# Reading a Nanobody Interface on the Anti-Sigma F Factor

## How the starting design sits

The target is the anti-sigma F factor from Bacillota, possibly one domain of it. In spore-forming bacteria, this protein holds the sporulation sigma factor F in check.

Target sequence: MDYTYQGSICSDLGLVKNFVENILERLDKVIDDKDAIFEIKLIINELIINSIFHGNKYIESKKVQLGIELKNNKLVIYVKDEGTGIHYDFESYNPMELKCRGRGLVLVEGLSDELILDRNTVTAVKYLS

The binder is a nanobody of 123 residues, numbered sequentially along the chain.

Starting binder sequence: QVQLQESGGGLVQAGGSLRLSCTASGRTIDRYAMGWFRQAPGKDREFVAAISGSGVYTDNAGSVKGRFTISRDNAKNTVYLQMNSLKPEDTAVYYCAATSSKVIIPGGNFDYWGQGTQVTVSS

Computed backbone of the complex, before any changes:
């Protein structure tokens, strides 16, 4: 079952609930597992909130872009903001970077099979059984 | 516990192409992020390319963007670096690297390293 979505939202927490619920209504049509839908909801919420708060600093004119791709039971969710992103150095990688972005990314890491932190884009990969 | 072995290095003329291979043993690498790094004489080791465990994400250093492509074949437990349009400044020892971390920062710290393979590009 294949699915793709591309969309964006302003950095306004008041808009997040409806934005996410509209996406979940579409995903629920292609994913039958209620536990998976709940976990996907948590991932999407935390990724968007992380970008609004840590990336865009609640600057409402700054956008958060969301992409979702489902193919062959591999779900890819990415969120891109307009912030400076996660800085890294080859010799100074620090697992505390995840904790510095708040407890939401720790939750996403726990619910995902893979989490990629590339500057102002965070990508979560989840294999659906 | 994963061991990495690079191959495919050698001497090539500028403008030529070369494909490096990195075969893993000890464990399957299907959930490992993999990377290629290089070190020229007298310089620090530098990032070249990375690919996530799923293959969903790839990245390249700016100096090789458009010329080098990283890929993986999990059935062969192998990662590749296709190098096109080679330049003398690409001359270096190329190292394969791996991490089992679920959290991947491209160009970040990798846990496992190969012995390296020499690539020499003549003008």
């Amino acid at each position: 079952m294949d699915y793709t979505y591309q969309g964006s939202i302003c950095s306004d927490l008041g808009l997040v609930k409806n934005f996410v619920e509209n996406i979940l209504e579409r995903l629920d049509k292609v994913i039958d597992d209620k536990d998976a839908i709940f976990e996907i909801k948590l991932i999407i919420n935390e990724l968007i909130i992380n970008s609004i708060f840590h990336g865009n600093k609640y600057i409402e004119s700054k956008k958060v872009q969301l992409g979702i791709e489902l193919k062959n039971n591999k779900l890819v969710i990415y969120v891109k903001d307009e912030g400076t992103g996660i800085h890294y150095d080859f010799e100074s990688y620090n697992p505390m970077e995840l904790k510095c972005r708040g407890r939401g990314l720790v939750l996403v890491e726990g619910l995902s099979d893979e989490l990629i932190l590339d500057r102002n884009t965070v990508t979560a990969v989840k294999y659906l059984s | 516990q994963v061991q990495l072995q690079e191959s495919g290095g050698g001497l090539v003329q500028a403008g030529g192409s070369l494909r490096l291979s990195c075969t893993a043993s000890g464990r399957t690498i299907d959930r490992y992020a993999m990377g290629w790094f290089r070190q020229a004489p007298g310089k620090d080791r530098e990032f070249v390319a990375a690919i996530s465990g799923s293959g969903v994400y790839t990245d390249n250093a700016g100096s090789v963007k458009g010329r080098f492509t990283i890929s993986r074949d999990n059935a062969k437990n192998t990662v590749y670096l296709q190098m096109n349009s080679l330049k003398p400044e690409d001359t270096a020892v190329y190292y394969c690297a791996a991490t089992s971390s679920k959290v991947i920062i491209p160009g970040g710290n990798f846990d496992y390293w190969g012995q390296g393979t020499q690539v020499t590009v003549s003008s």

No laboratory affinity measurements stand behind what follows; structures and outcomes alike are computed predictions.

In the model, the nanobody leans mainly on the target strand running from Asp113 to Asp118. Its CDR3 lies alongside: the backbone of binder Ile104 hydrogen-bonds with the backbone of target Leu115 and Leu117, and binder Lys102 reaches the backbone of target Glu109 and Ser112. From CDR2, binder Gly53 and Ser54 meet target Glu114, while binder Tyr57 meets target Ile116 and Asp118. At the edge, binder Arg31 forms a salt bridge with target Asp113, and binder Ile105 sits among target Tyr88, Tyr93 and Leu117. The surface is thus a mixture of greasy side chains, acidic groups and exposed backbone.

Each round makes one or two replacements in the best design so far, called the parent sequence.

## The CDR2 loop beside Glu114 and Asp118

What happens with Ser54 to Thr? In the starting design, binder Ser54 hydrogen-bonds to target Glu114 through both its backbone and its side chain.

Computed binding stays about level, so the parent sequence is unchanged. Thr54 keeps both hydrogen bonds and adds packing against target Glu114, Val125 and Tyr127. Elsewhere, binder Arg31 loses its salt bridge with target Asp113. The extra methyl group's contacts are probably offset by such losses.

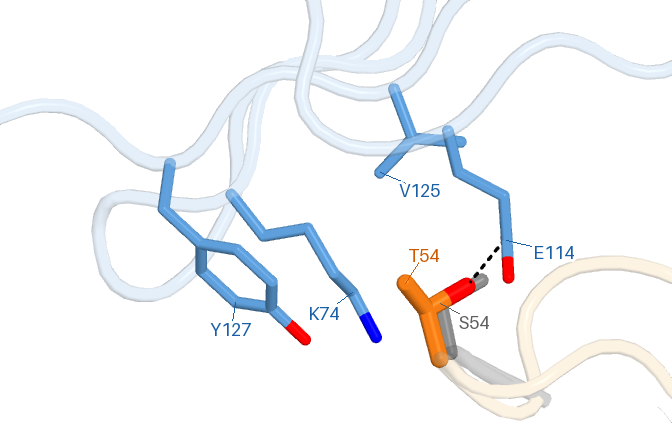
Close-up of Ser54 to Thr, with the old side chain in gray, the new one in orange and target residues Lys74, Glu114, Val125 and Tyr127 in blue. Each close-up shows one of several predicted models, with close polar atoms joined by dashes; some don't hold up in repeat predictions, and the text doesn't count them.

Could a positive charge serve next to an acid? The replacement is Tyr57 to Arg. Binder Tyr57 packs on target Ile116 and Asp118 and hydrogen-bonds to Asp118.

The modelled interface deteriorates sharply, and the parent sequence stands. The model gives no trustworthy placement for Arg57, so new contacts cannot be read. A plausible reason is that opposite charge does not make up for the lost aromatic surface.

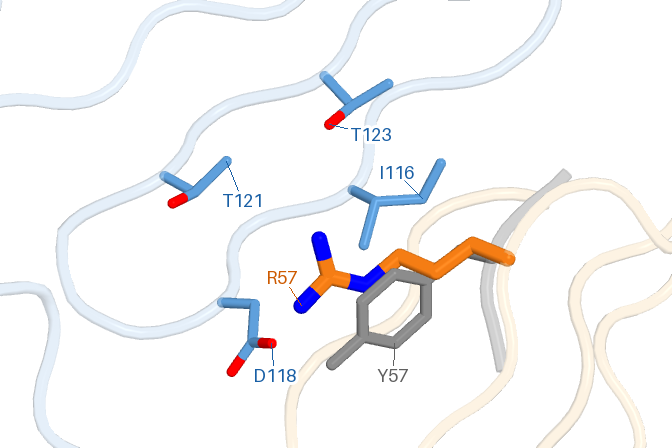
Tyr57 to Arg, laid onto the earlier design's pose, with target residues Ile116, Asp118, Thr121 and Thr123.

## Where CDR2 and CDR3 share the strand

How do Gly53 to Ala and Ile105 to Thr fare together? The backbone of binder Gly53 hydrogen-bonds to target Glu114; binder Ile105 packs on target Tyr88, Tyr93 and Leu117.

The pair scores above the parent sequence by a plain margin and replaces it. Ala53 keeps the backbone hydrogen bond, while Thr105 touches only Leu117. Binder Ser54 gains packing on target Val125, and binder Asp59 no longer sits close to the like-charged target Asp118. Easing that repulsion may help, but the two replacements cannot be credited separately.

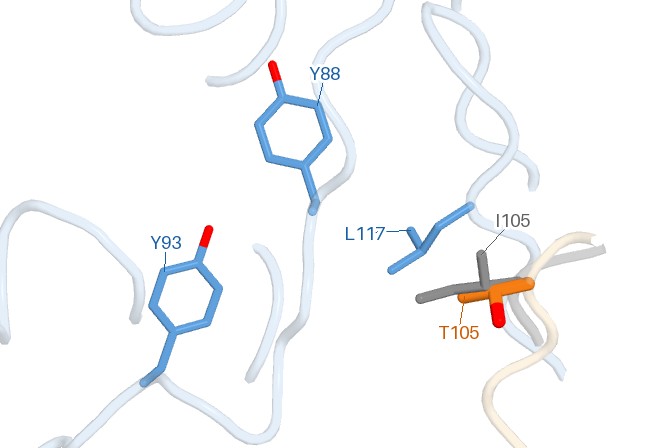
Close-up of Ile105 to Thr, with target residues Tyr88, Tyr93 and Leu117.

What if Tyr57 to Ile is combined with Ile104 to Lys? Binder Tyr57 still packs on target Ile116 and Asp118 and hydrogen-bonds to Asp118. Binder Ile104 packs on target Glu114 and Ile116, with its backbone paired to Leu115 and Leu117.

Computed binding goes down a long way; the parent sequence is kept. Neither new side chain has a reliable modelled position. Isoleucine cannot replace tyrosine's side-chain hydrogen bond, and lysine puts a charge where a greasy group had been. Either could contribute, and this round does not separate them.

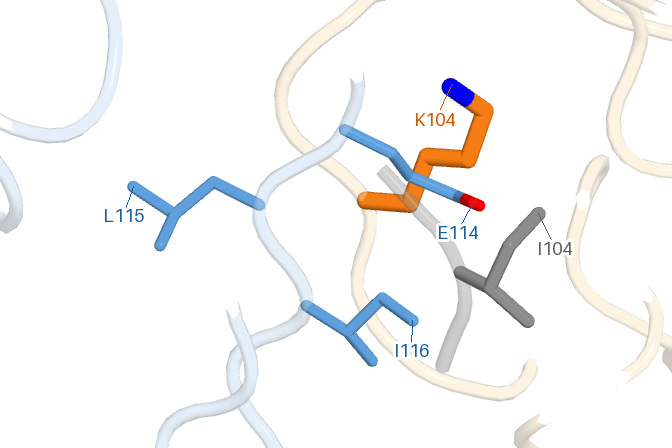
Close-up of Ile104 to Lys, with target residues Glu114, Leu115 and Ile116.

Next come Ser54 to Ile and Pro106 to Asn. In the parent sequence, the backbone of binder Ser54 hydrogen-bonds to target Lys74 and Glu114, its side chain hydrogen-bonds to Glu114, and it packs on Val125. Binder Pro106 packs on target Asp118. Does the interface tolerate both changes?

The modelled interaction gets far weaker, so neither is carried forward. No dependable contacts emerge for either newcomer. One likely factor is that isoleucine's side chain cannot hydrogen-bond to Glu114, though the share due to Asn106 is unknown.

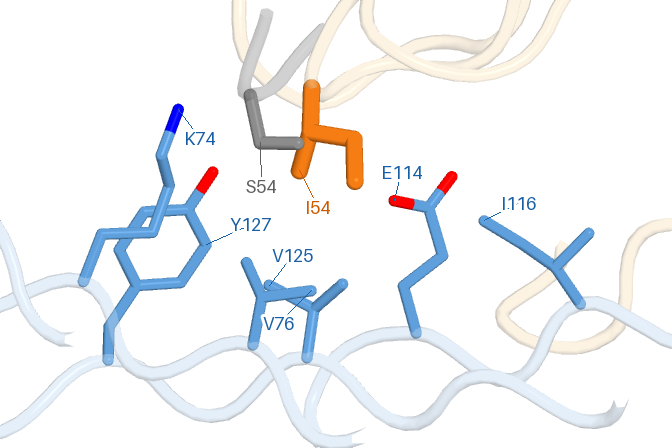
Close-up of Ser54 to Ile, with target residues Lys74, Val76, Glu114, Ile116, Val125 and Tyr127.

## Position 57 against Ile116 and Asp118

Is a small polar side chain enough here? The replacement is Tyr57 to Asn, at the spot where binder Tyr57 both packs on target Ile116 and Asp118 and hydrogen-bonds to Asp118.

It scores far below the parent sequence, which remains in place. The model leaves Asn57 without a clear position. Asparagine can hydrogen-bond, but it is small and has no ring, so lost packing surface is a reasonable suspect.

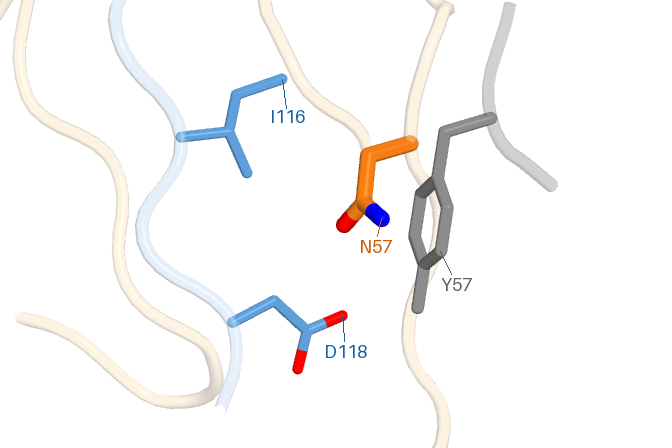
Close-up of Tyr57 to Asn, with target residues Ile116 and Asp118.

And a long, flexible, greasy one? Tyr57 to Met tests the same contacts with target Ile116 and Asp118.

The modelled interface deteriorates, plainly but less drastically than with asparagine, and the parent sequence holds. Met57 still packs on Ile116 but loses both the packing and the hydrogen bond at Asp118. New contacts appear elsewhere, including binder Phe47 on target Phe90. They do not compensate, perhaps because methionine lacks both a ring and a hydrogen-bonding group suited to the acid.

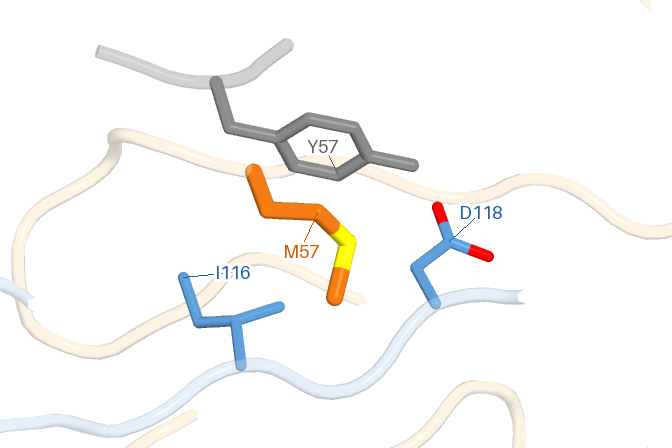
Close-up of Tyr57 to Met, with target residues Ile116 and Asp118.

## The greasy edge and the backbone pairing

Do larger greasy groups add anything? This round makes Val56 to Ile and Thr105 to Leu. Binder Val56 makes only light contact with target Lys74, Val76, Ile116 and Val125, and binder Thr105 packs on target Leu117.

Computed binding goes down by a plain step, leaving the parent sequence as it was. Yet contacts increase: Ile56 packs on Val76, Ile116 and Val125, and Leu105 on Tyr88, Tyr93 and Leu117. Binder Ser54 loses its backbone hydrogen bond to target Lys74, which may matter, but the contacts do not fully explain the drop.

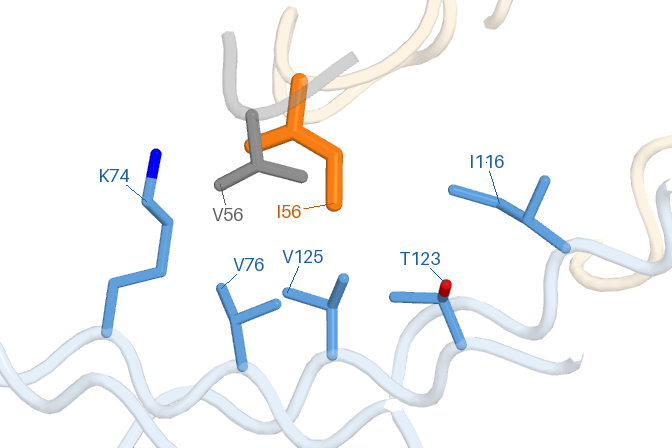
Close-up of Val56 to Ile, with target residues Lys74, Val76, Ile116, Thr123 and Val125.

What does Ile104 to Pro do? Binder Ile104 packs on target Glu114 and Ile116 while its backbone hydrogen-bonds with that of Leu115 and Leu117.

The modelled interaction gets much weaker, and the replacement is dropped. Pro104 has no position that can be trusted. Proline's ring constrains the backbone and limits its hydrogen bonding, so it probably disrupts the pairing with the strand.

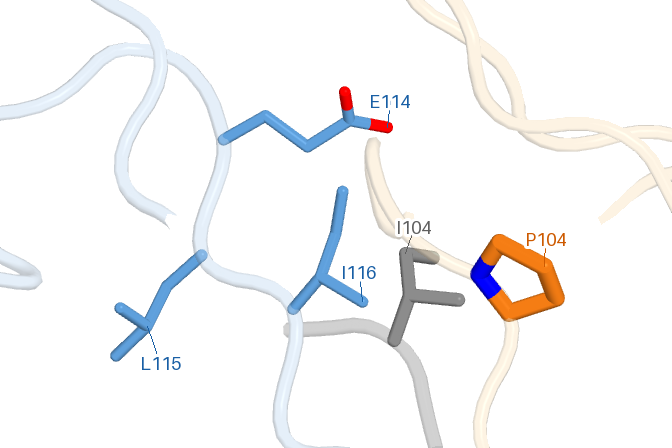
Ile104 to Pro, laid onto the earlier design's pose, with target residues Glu114, Leu115 and Ile116.

Now consider Ala53 to Phe with Val103 to Asn. Binder Ala53 offers a backbone hydrogen bond to target Glu114, and binder Val103 packs on target Leu117. Can the site take a large ring at one position and a polar group at the other?

The double variant scores far below the parent sequence, which is retained. Neither new residue is placed with confidence. Phenylalanine's bulk and asparagine's polarity beside Leu117 are both plausible problems, with no way to divide the blame.

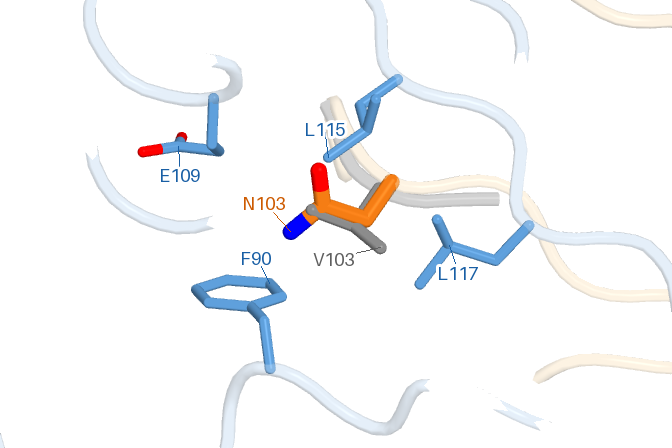
Val103 to Asn, laid onto the earlier design's pose, with target residues Phe90, Glu109, Leu115 and Leu117.

Ala53 to Asp is paired with Tyr57 to Phe. The first alters the residue whose backbone hydrogen-bonds to target Glu114; the second alters the one that packs on Ile116 and Asp118 and hydrogen-bonds to Asp118. What follows?

The modelled interface deteriorates heavily, and the parent sequence is unaltered. Again, the new contacts are unresolved. Asp53 would bring negative charge towards Glu114, while Phe57 keeps a ring but loses the hydroxyl group; the effects remain entangled.

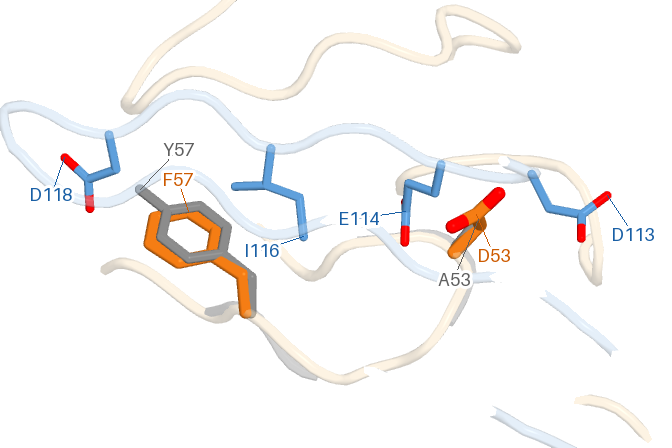
Tyr57 to Phe and Ala53 to Asp, laid onto the earlier design's pose, with target residues Asp113, Glu114, Ile116 and Asp118.

Does position 56 have room for Val56 to Met? Binder Val56 lies lightly against target Lys74, Val76, Ile116 and Val125.

Computed binding goes down dramatically, so valine stays. With Met56 not reliably placed, the contacts cannot show why. Its greater length may be hard to fit.

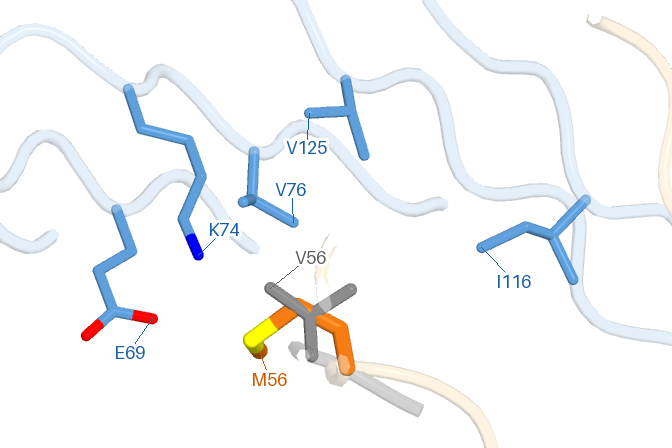
Close-up of Val56 to Met, with target residues Glu69, Lys74, Val76, Ile116 and Val125.

## Aromatic surface over the strand

What does a larger ring system do in Tyr57 to Trp? Binder Tyr57 packs on target Ile116 and Asp118 and hydrogen-bonds to Asp118.

The modelled interaction gets plainly stronger, and this variant becomes the parent sequence. Trp57 retains every one of those contacts. Its broader aromatic surface, together with a polar group for the hydrogen bond, is a likely advantage, although the unchanged contacts do not demonstrate it.

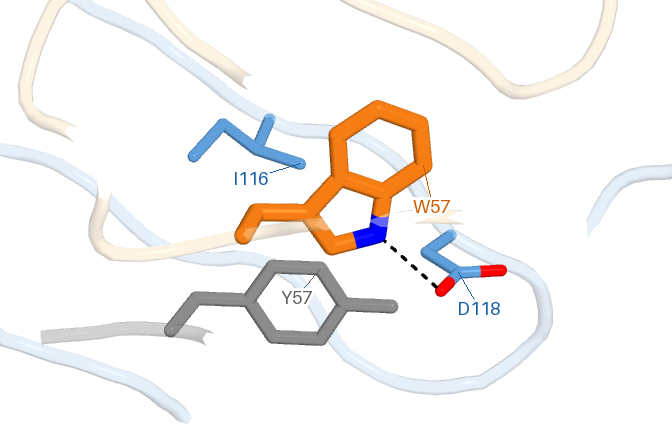
Close-up of Tyr57 to Trp, with target residues Ile116 and Asp118.

## The CDR3 face from Phe90 to Leu117

How do Val103 to Leu and Pro106 to Ile behave as a pair? Binder Val103 packs on target Tyr93, Glu109 and Leu117; binder Pro106 packs on target Phe90 and Asp118.

The pair scores plainly below the parent sequence and is set aside. Leu103 packs on Leu98, Leu115 and Leu117, and Ile106 on Asp118 and Arg119. Meanwhile, binder Lys102 loses its salt bridge with target Glu109. That lost charge pairing may outweigh the new greasy contacts, but the two replacements cannot be told apart.

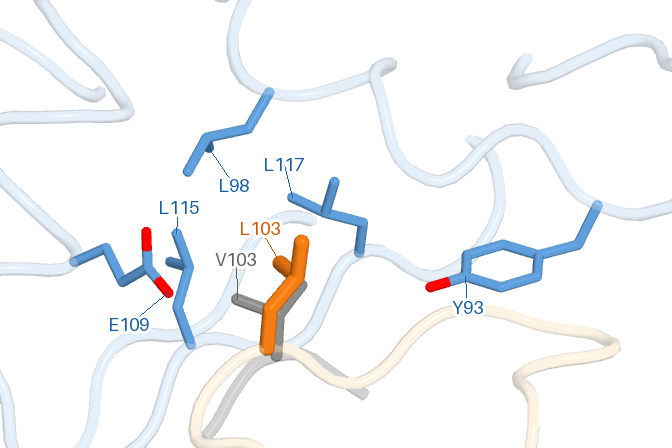
Close-up of Val103 to Leu, with target residues Tyr93, Leu98, Glu109, Leu115 and Leu117.

Would a large aromatic also suit position 104? Ile104 to Trp alters the binder residue that packs on target Glu114 and Ile116 and pairs by backbone with Leu115 and Leu117.

The modelled interface deteriorates greatly, and the parent sequence keeps its isoleucine. Trp104 retains the backbone pairing and packing on Ile116, and gains a hydrogen bond to Glu114. But the pose shifts: binder Ser54 loses its side-chain hydrogen bond to Glu114, and binder Trp57 loses its own to Asp118. Tryptophan's bulk probably costs more than it brings.

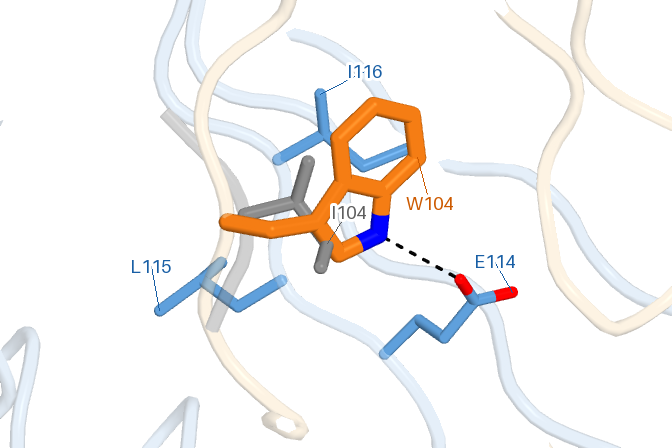
Close-up of Ile104 to Trp, with target residues Glu114, Leu115 and Ile116.

## What this target wants from a binder

The overall best design carries Gly53 to Ala, Ile105 to Thr and Tyr57 to Trp. It scores far above the starting design, with a predicted interface of moderate confidence.

Best binder sequence: QVQLQESGGGLVQAGGSLRLSCTASGRTIDRYAMGWFRQAPGKDREFVAAISASGVWTDNAGSVKGRFTISRDNAKNTVYLQMNSLKPEDTAVYYCAATSSKVITPGGNFDYWGQGTQVTVSS

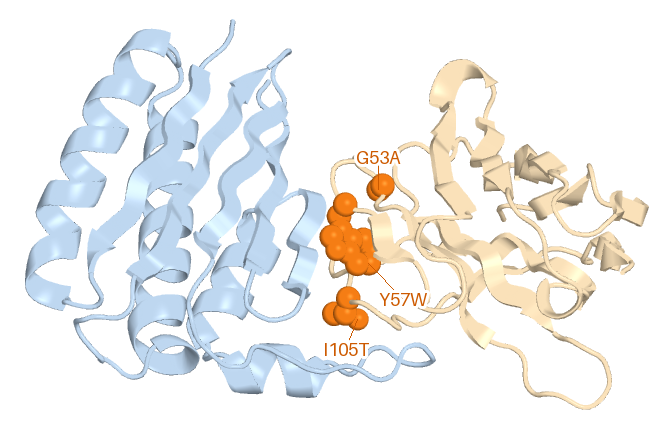
The whole final complex, with the target in pale blue, the binder in pale orange and the side chains that differ from the start as orange spheres.

The predictions favor a binder that pairs with the target's Leu115 to Leu117 backbone and fits closely around it. At position 104, isoleucine is preferred; proline and tryptophan each do badly alone, and lysine fails only as part of a pair. Position 57 favors a broad aromatic that can also hydrogen-bond to target Asp118: tryptophan over tyrosine, with arginine, asparagine and methionine all lower.

Position 54 suits a small hydroxyl side chain, serine or threonine, facing Glu114. At position 53, alanine belongs to a successful pair, while phenylalanine and aspartate appear only in failing ones, so small and uncharged is a tentative rule. Valine is the safest choice at 56, since methionine alone is costly. Valine at 103, threonine at 105 and proline at 106 are also favored, but less firmly, because their alternatives were always tested in pairs. Lys102, never replaced, appears useful for its modelled contacts with Glu109, Ser112 and Asp113.

What to avoid, then, is bulk that shifts the pose, a backbone that cannot pair, and added contacts bought by giving up polar ones.